# Antibody variants against a Prevotella DUF4248 protein

The surface this antibody covers is a patch of helices and loops on a DUF4248 domain-containing protein from Prevotella. It mixes aromatic and charged side chains and includes the end of the protein chain.

Target sequence: MNDFEIRSYTKKDLALRYFPSATPHTAVNRLMSWICRCQPLTAALAKQGYRKTSKWFSAREVRLIVEYLGGP

Starting antibody variable domains: VH: QVQLVQSGAEVKKPGASVKVSCKASGYTFIDYPMHWVRQAPGQGLEWIGYIAPIDGDTYYNQKFKNRVTMTRDTSTSTAYMELSRLRSEDTAVYYCARPGDTLYYRFIALGIWGQGTTLTVSS VL: DIQMTQSPSSLSASVGDRVTITCKASQSLSLVGKNRLNWYQQKPGKAPKLLIYAASTLESGVPSRFSGSGSGTDFTLTISPVQAEDFATYYCQQLNFHGATFGAGTKLELK

Predicted starting complex, target first:
């Protein structure tokens, strides 16, 4: 019933999908920790030109994140 | 070699608590979530929850949310599951499990399982 | 919550038979072109063993007589030909970031 769409998200919005009970700051930190600890995902994002300073994920980056971490 | 070794069988009375351990070896403990799954005699597999050992965050099946607590000790690479207010229907084998090493998708499948811990709850 | 409906609950077969077990999810398991559906084998007194992940990919060391197919909500495990060591209970499972759901299981018995 709760379908997750592959599209662009702010880091904050995507992180709150993964960690809905956390504050936005905590949610982003947790999501980034999961991403950074998953080396294949980190490598795949780097190949797409992903930058850690961005405040958002593109649709392509979101697709990679959910492929490796699973849907929220 | 990756191994998950669980604590021994437990016998408990209704109303008590049990804490089952799962000691991990052969890999970086904080890199993979640890799941807990149980199986009552003659019944199917039932997912209880998982813990992310890096920060201790937990996700519980709503059926167990008010009675289960999952923790870990990163210094000993050990995950714990505590179930409180035990009832006879909690009699089951309890397994810990994690994603397999060959599956770089950390949330795709549970490839590595502990041997199971038998819990008997009887008056 | 995703519900997993597995059928049949049991079936009997002889060595050499072709058997088919089905699993239906209450919502699509398709994500980025991959179906997040797993199959496990369990023998009495043993932990489950992963057979197939992502609907159709055999886990390392699993014989090719096991195959998985399906997409979206409807999935099939096929064993052909059944061997003596294949009499066991089989579970389908979905797994995502927030948790997992197992089917109720299918017991494969010697006829």
């Amino acid at each position: 019933m709760n379908d997750f769409e592959i599209r662009s998200y702010t880091k904050k919005d995507l992180a709150l999908r993964y960690f809905p009970s956390a504050t936005p700051h905590t949610a982003v930190n947790r999501l980034m920790s999961w991403i950074c600890r998953c080396q294949p995902l980190t490598a795949a994002l780097a190949k797409q030109g992903y930058r850690k300073t961005s405040k958002w994920f593109s649709a392509r980056e979101v697709r990679l994140i959910v492929e490796y971490l699973g849907g929220p | 070699q990756v191994q998950l070794v669980q604590s021994g069988a437990e016998v408990k009375k209704p109303g008590a608590s049990v804490k089952v351990s799962c000691k991990a070896s052969g890999y970086t403990f904080i890199d993979y979530p640890m799941h807990w799954v149980r199986q009552a005699p003659g019944q199917g597999l039932e997912w209880i929850g998982y813990i992310a050992p890096i920060d201790g965050d937990t996700y519980y099946n709503q059926k167990f949310k008010n009675r289960v607590t999952m923790t870990r000790d990163t210094s000993t690479s050990t995950a714990y599951m505590e179930l409180s207010r035990l009832r006879s229907e909690d009699t089951a084998v309890y397994y810990c499990a994690r994603p397999g090493d060959t599956l770089y998708y950390r949330f795709i499948a549970l490839g590595i399982w502990g041997q199971g811990t038998t819990l008997t709850v009887s008056s | 919550d995703i519900q997993m409906t597995q059928s049949p609950s049991s079936l009997s077969a002889s060595v050499g038979d072709r058997v088919t077990i089905t699993c239906k999810a209450s919502q699509s398991l398709s994500l980025v072109g991959k179906n997040r559906l797993n199959w496990y084998q369990q023998k009495p007194g043993k932990a489950p063993k992963l057979l197939i992940y992502a609907a159709s990919t055999l886990e390392s060391g699993v014989p090719s007589r096991f195959s998985g197919s399906g997409s979206g909500t409807d999935f099939t495990l096929t064993i052909s030909p059944v061997q003596a060591e294949d009499f066991a209970t089989y579970y389908c499972q979905q797994l995502n970031f927030h948790g997992a759901t197992f089917g109720a299981g299918t017991k494969l018995e010697l006829k």

Residues are numbered sequentially along each chain, without an antibody numbering scheme. Every structure and binding outcome here is a computer prediction, and none is a measurement. Each candidate is made from the reference, the best design so far, and compared with it.

1. Heavy-chain I54A shortens a CDR-H2 side chain that rests against target R37. Computed binding goes up, and this candidate becomes the reference. Alanine still reaches R37, although heavy-chain I30 loses its contact with that arginine. The extra bulk of isoleucine seems unnecessary here and may crowd the site.

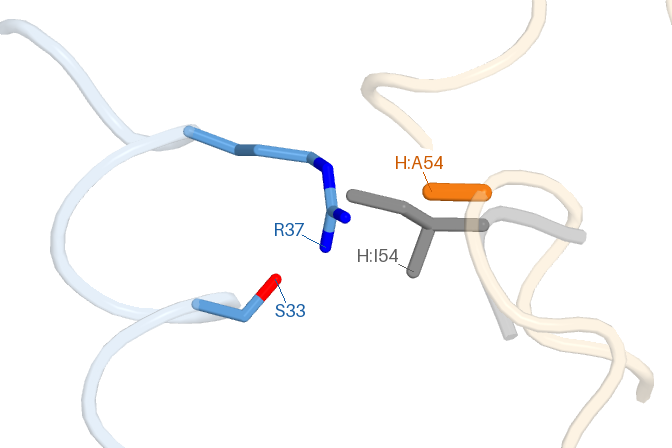
Heavy-chain I54A beside target S33 and R37, with the old side chain in gray, the new one in orange and target residues in blue. In every panel, a dashed line is a polar contact in that particular model; only those that persist from model to model count as bonds in the text.

2. Heavy-chain Y104A and R106E both alter CDR-H3. Y104 lies against target P40, while R106 touches target C38 and makes a backbone-to-backbone hydrogen bond with target Y68. The pair sends computed binding down, so the reference stays. A104 now touches target Y68, and E106 keeps the arginine's contacts. The charge reversal may be responsible, but the substitutions are not separated here.

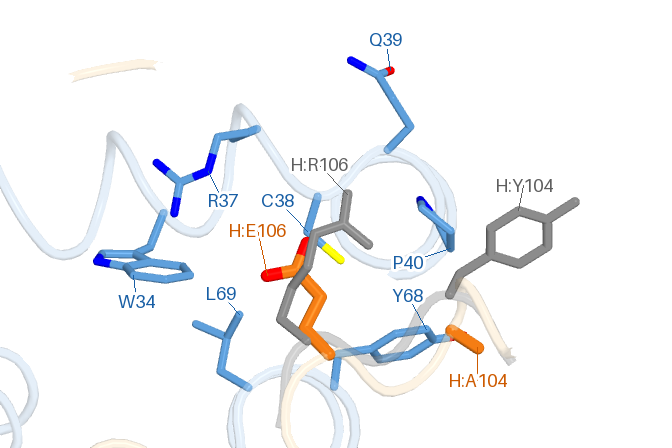
Heavy-chain Y104A and R106E among target residues including C38, P40 and Y68.

3. Light-chain F97Y adds a hydroxyl to a CDR-L3 ring nestled against target Y18, F19 and W34. Computed binding goes down sharply, and the antibody cannot be placed reliably on the target. A plausible reason is that this aromatic cluster has neither room nor a hydrogen-bond partner for the polar group.

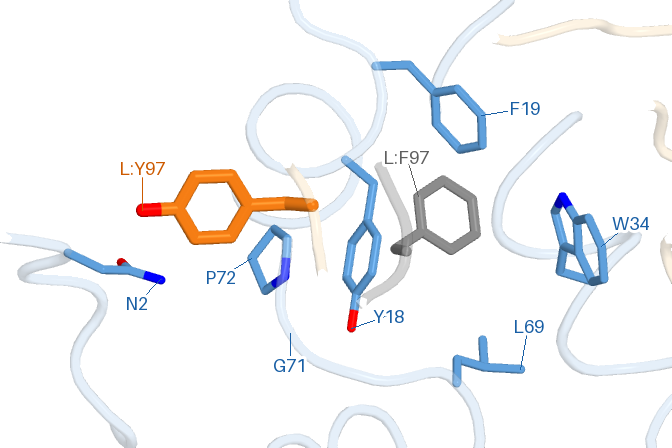
Light-chain F97Y, overlaid on the reference pose, near target Y18, F19, W34 and G71.

4. This candidate combines heavy-chain Y50N in CDR-H2 with light-chain V32W in CDR-L1. The tyrosine contacts target W34, and the valine sits against target R63 and V66. There is a large drop in computed binding, with no dependable model of the complex. Losing an aromatic contact could explain it, as could forcing tryptophan into a valine's space.

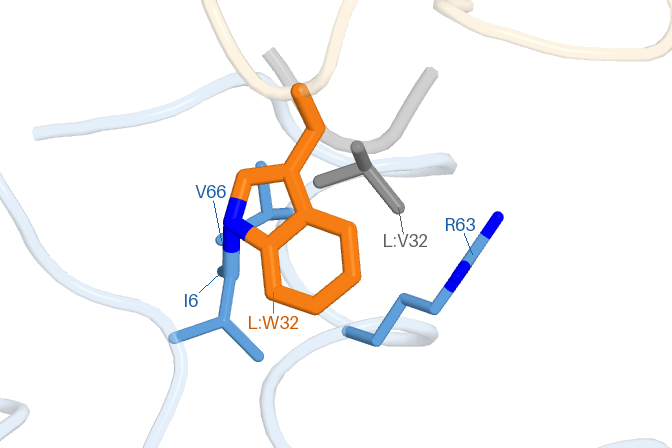
Light-chain V32W with target I6, R63 and V66.

5. Heavy-chain F107S replaces a CDR-H3 ring that leans on target W34 and L69. Computed binding goes down. Serine hydrogen-bonds to the L69 backbone, but the ring's packing is gone, as is the hydrogen bond from heavy-chain Y105 to target E67. A small polar contact apparently cannot make up for the lost hydrophobic surface.

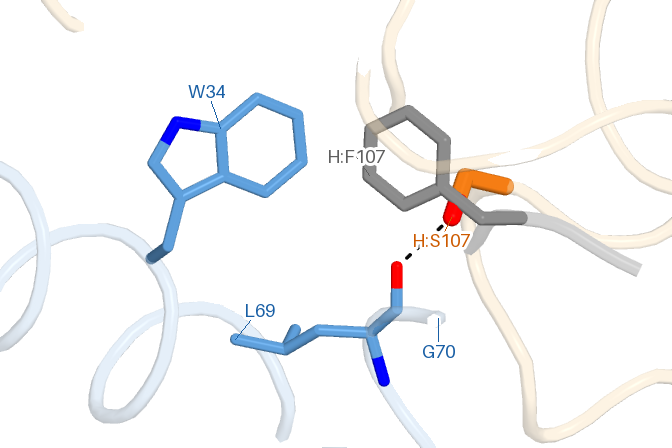
Heavy-chain F107S next to target W34, L69 and G70.

6. Heavy-chain R106A comes with light-chain F97I. The arginine meets target C38 and the Y68 backbone, and the phenylalanine meets target Y18, F19 and W34. Together the substitutions lower computed binding. I97 keeps the same aromatic neighbors, and A106 touches target W34. Heavy-chain Y105 trades target E67 for C38, while light-chain V32 loses target V66. That wider rearrangement may be the cost, though it cannot be assigned to either substitution.

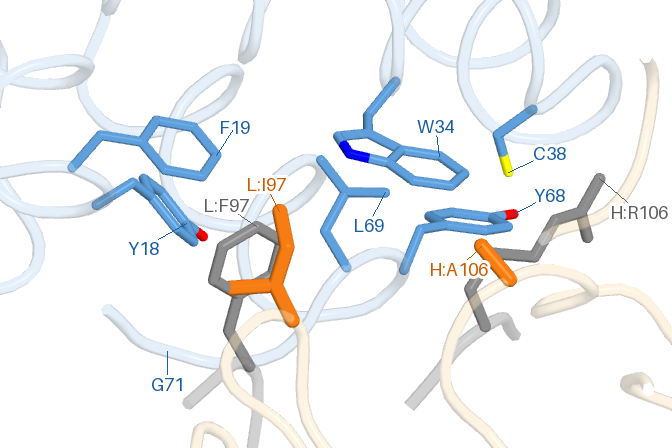
Light-chain F97I and heavy-chain R106A with target residues including Y18, F19, W34 and C38.

7. Heavy-chain D57W changes a CDR-H2 residue that forms a salt bridge with target R30, and light-chain H98D changes a CDR-L3 residue lying against target Y18 and P72. Computed binding falls steeply. No trustworthy pose emerges, so the cause is uncertain. The lost salt bridge, the bulky tryptophan and a new charge beside the target's rings are all possibilities.

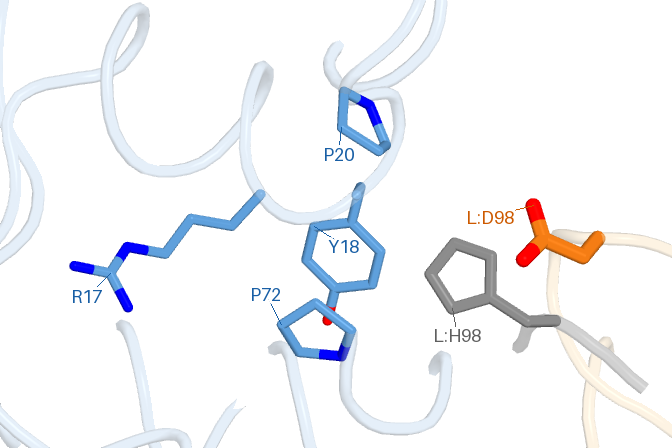
Light-chain H98D near target R17, Y18, P20 and P72.

8. Heavy-chain D31T, in CDR-H1, is paired with heavy-chain R106N. D31 only grazes target R37, while R106 contacts target C38 and the Y68 backbone. Computed binding is about level, and the reference is kept. T31 has no lasting contact, N106 retains the backbone hydrogen bond, and light-chain K34 gains a salt bridge to target E67. Neither original side chain seems essential in this setting, although gains and losses could be cancelling.

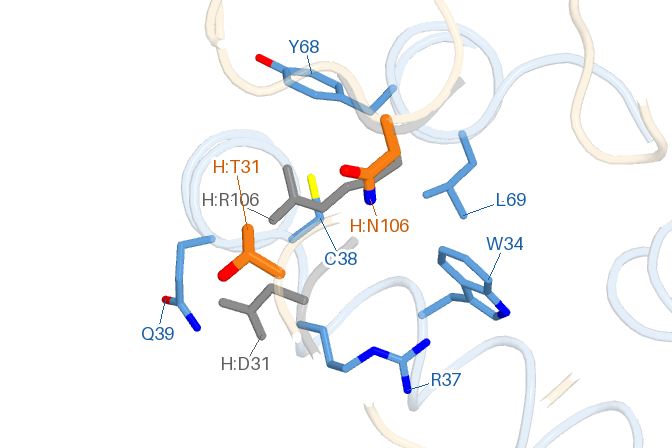
Heavy-chain D31T and R106N with target residues including R37, C38 and Y68.

9. Light-chain H98M, on its own, replaces the histidine beside target Y18 and P72. Computed binding goes down a long way, and the complex has no reliable predicted arrangement. Methionine is roughly similar in size, which suggests that the site depends on histidine's flat ring or its ability to hydrogen-bond.

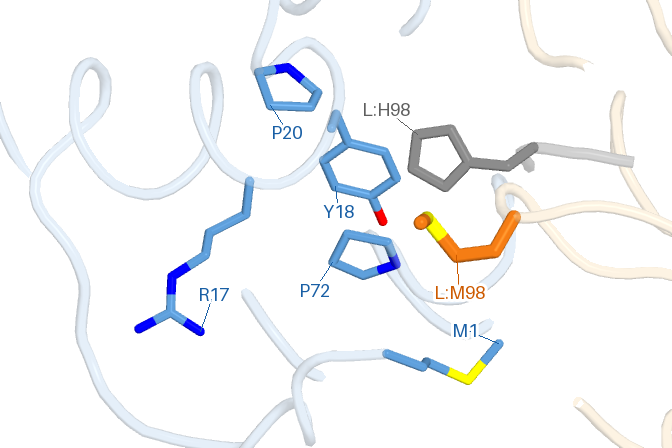
Light-chain H98M with target M1, R17, Y18, P20 and P72.

10. Heavy-chain Y104G removes the CDR-H3 side chain that rests on target P40. Computed binding goes up strongly, making this the new reference. Glycine only brushes target C38, P40 and Y68. Heavy-chain R106 gains contact with target L69, while heavy-chain Y59 loses target F19. Less bulk or greater backbone freedom may let the loop settle more comfortably.

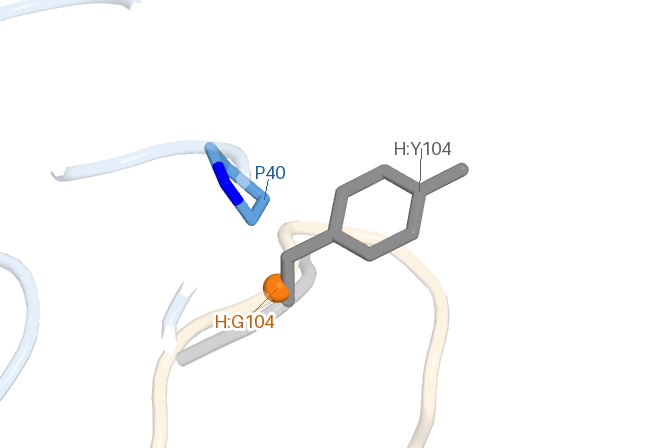
Heavy-chain Y104G beside target P40.

11. Heavy-chain P33A alters a CDR-H1 proline that touches target W34. The result is a large fall in computed binding. Alanine makes no stable contact with the target. Proline probably supplies a surface for the tryptophan, and it may also hold the loop in shape.

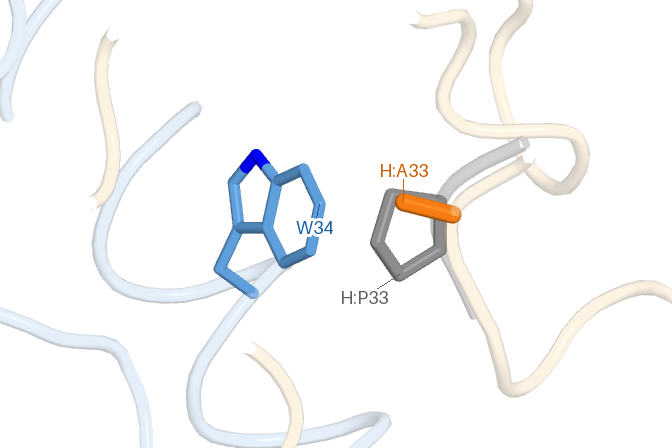
Heavy-chain P33A beside target W34.

12. Heavy-chain A52V enlarges a CDR-H2 side chain that also sits against target W34. Computed binding drops heavily. Valine still touches W34, but light-chain H98 loses contact with target Y18. The space may be so tight that a branched side chain shifts the antibody and disturbs another loop's fit.

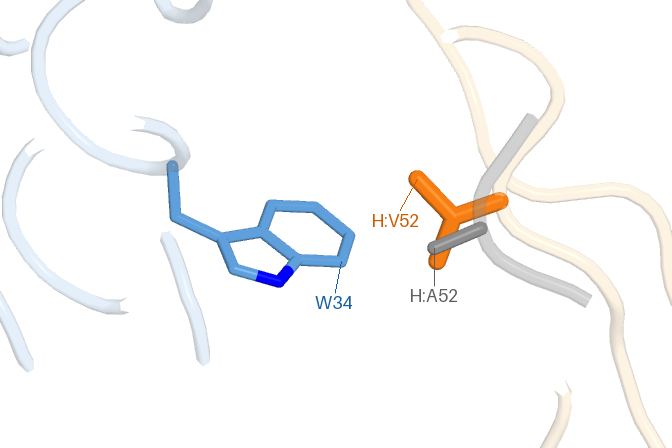
Heavy-chain A52V next to target W34.

13. Heavy-chain P33D and R106Y arrive together. P33 contacts target W34. In this reference, R106 lies against target W34, C38 and L69 and hydrogen-bonds to the backbones of R37 and Y68. Computed binding goes far down, leaving no credible pose. Since alanine at position 33 is already costly, losing the proline could be enough, and the tyrosine's share is unknown.

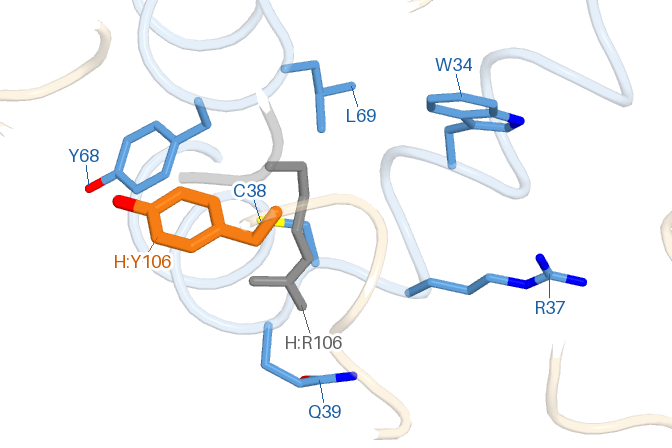
Heavy-chain R106Y among target residues including W34, R37, C38 and L69.

14. Heavy-chain D57Y is combined with light-chain N96Q in CDR-L3. The aspartate forms a salt bridge with target R30, and the asparagine touches target M1. Computed binding goes up, and both substitutions join the reference. Y57 lies against target F19 and R30, Q96 hydrogen-bonds to the target G71 backbone, and heavy-chain D31 gains a salt bridge with target R37. Tyrosine's broad face and glutamine's longer reach could each help, but neither is tested alone.

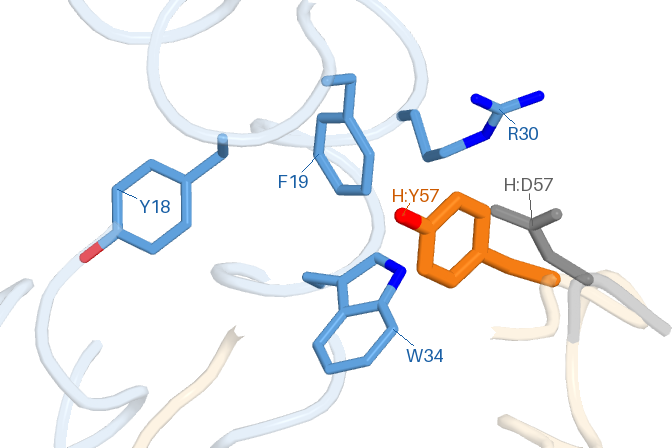
Heavy-chain D57Y with target Y18, F19, R30 and W34.

15. Heavy-chain F107A trims away the ring that contacts target W34 and L69. Computed binding goes down by a wide margin, so the reference stands. Alanine just skims target Y68. Heavy-chain Y105 loses its hydrogen bond to target E67 and its packing with Y68, and heavy-chain R106 loses its bond to the target R37 backbone. Heavy-chain Y50 does gain contact with W34. As with serine, the losses suggest that the phenylalanine also steadies its neighbors in the loop.

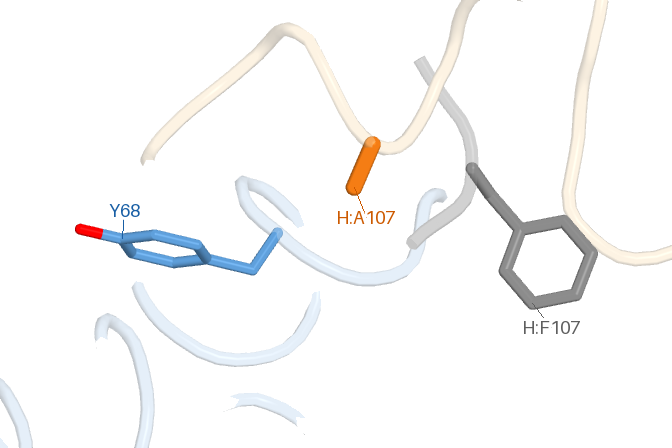
Heavy-chain F107A near target Y68, with the reference antibody overlaid on the candidate's pose.

The best design overall is candidate 14, which carries heavy-chain I54A, D57Y and Y104G along with light-chain N96Q. Its computed binding is far above that of the starting design, and its interface is predicted with confidence.

Final sequences: VH: QVQLVQSGAEVKKPGASVKVSCKASGYTFIDYPMHWVRQAPGQGLEWIGYIAPADGYTYYNQKFKNRVTMTRDTSTSTAYMELSRLRSEDTAVYYCARPGDTLGYRFIALGIWGQGTTLTVSS VL: DIQMTQSPSSLSASVGDRVTITCKASQSLSLVGKNRLNWYQQKPGKAPKLLIYAASTLESGVPSRFSGSGSGTDFTLTISPVQAEDFATYYCQQLQFHGATFGAGTKLELK

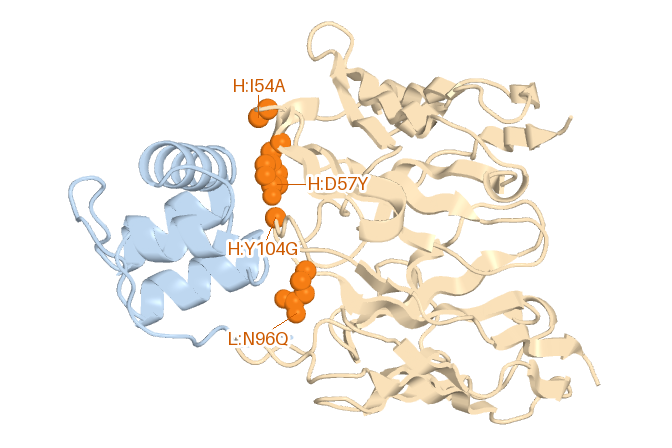
The whole final complex, with the target in pale blue, the antibody in pale orange and side chains that differ from the start as orange spheres.

The predictions favor a close, largely nonpolar fit around target W34 and the nearby Y18, F19 and L69. That means proline at heavy-chain 33, a small alanine at heavy-chain 52, and phenylalanine at both heavy-chain 107 and light-chain 97. Histidine is favored at light-chain 98, where in the final model it rests against target Y18 and P72 and hydrogen-bonds to the Y18 backbone. Heavy-chain Y105 and the light-chain CDR-L1 loop cover the target helix around V66 and E67.

Around that core, the predictions favor little bulk at heavy-chain 54 and 104, and tyrosine at heavy-chain 57 together with glutamine at light-chain 96. Heavy-chain 106 bonds to target Y68 through its backbone and tolerates asparagine in the one pairing tried. The changes to avoid, by these predictions, are removing the ring at heavy-chain 33, heavy-chain 107 or light-chain 98, enlarging heavy-chain 52, and adding a hydroxyl to light-chain F97.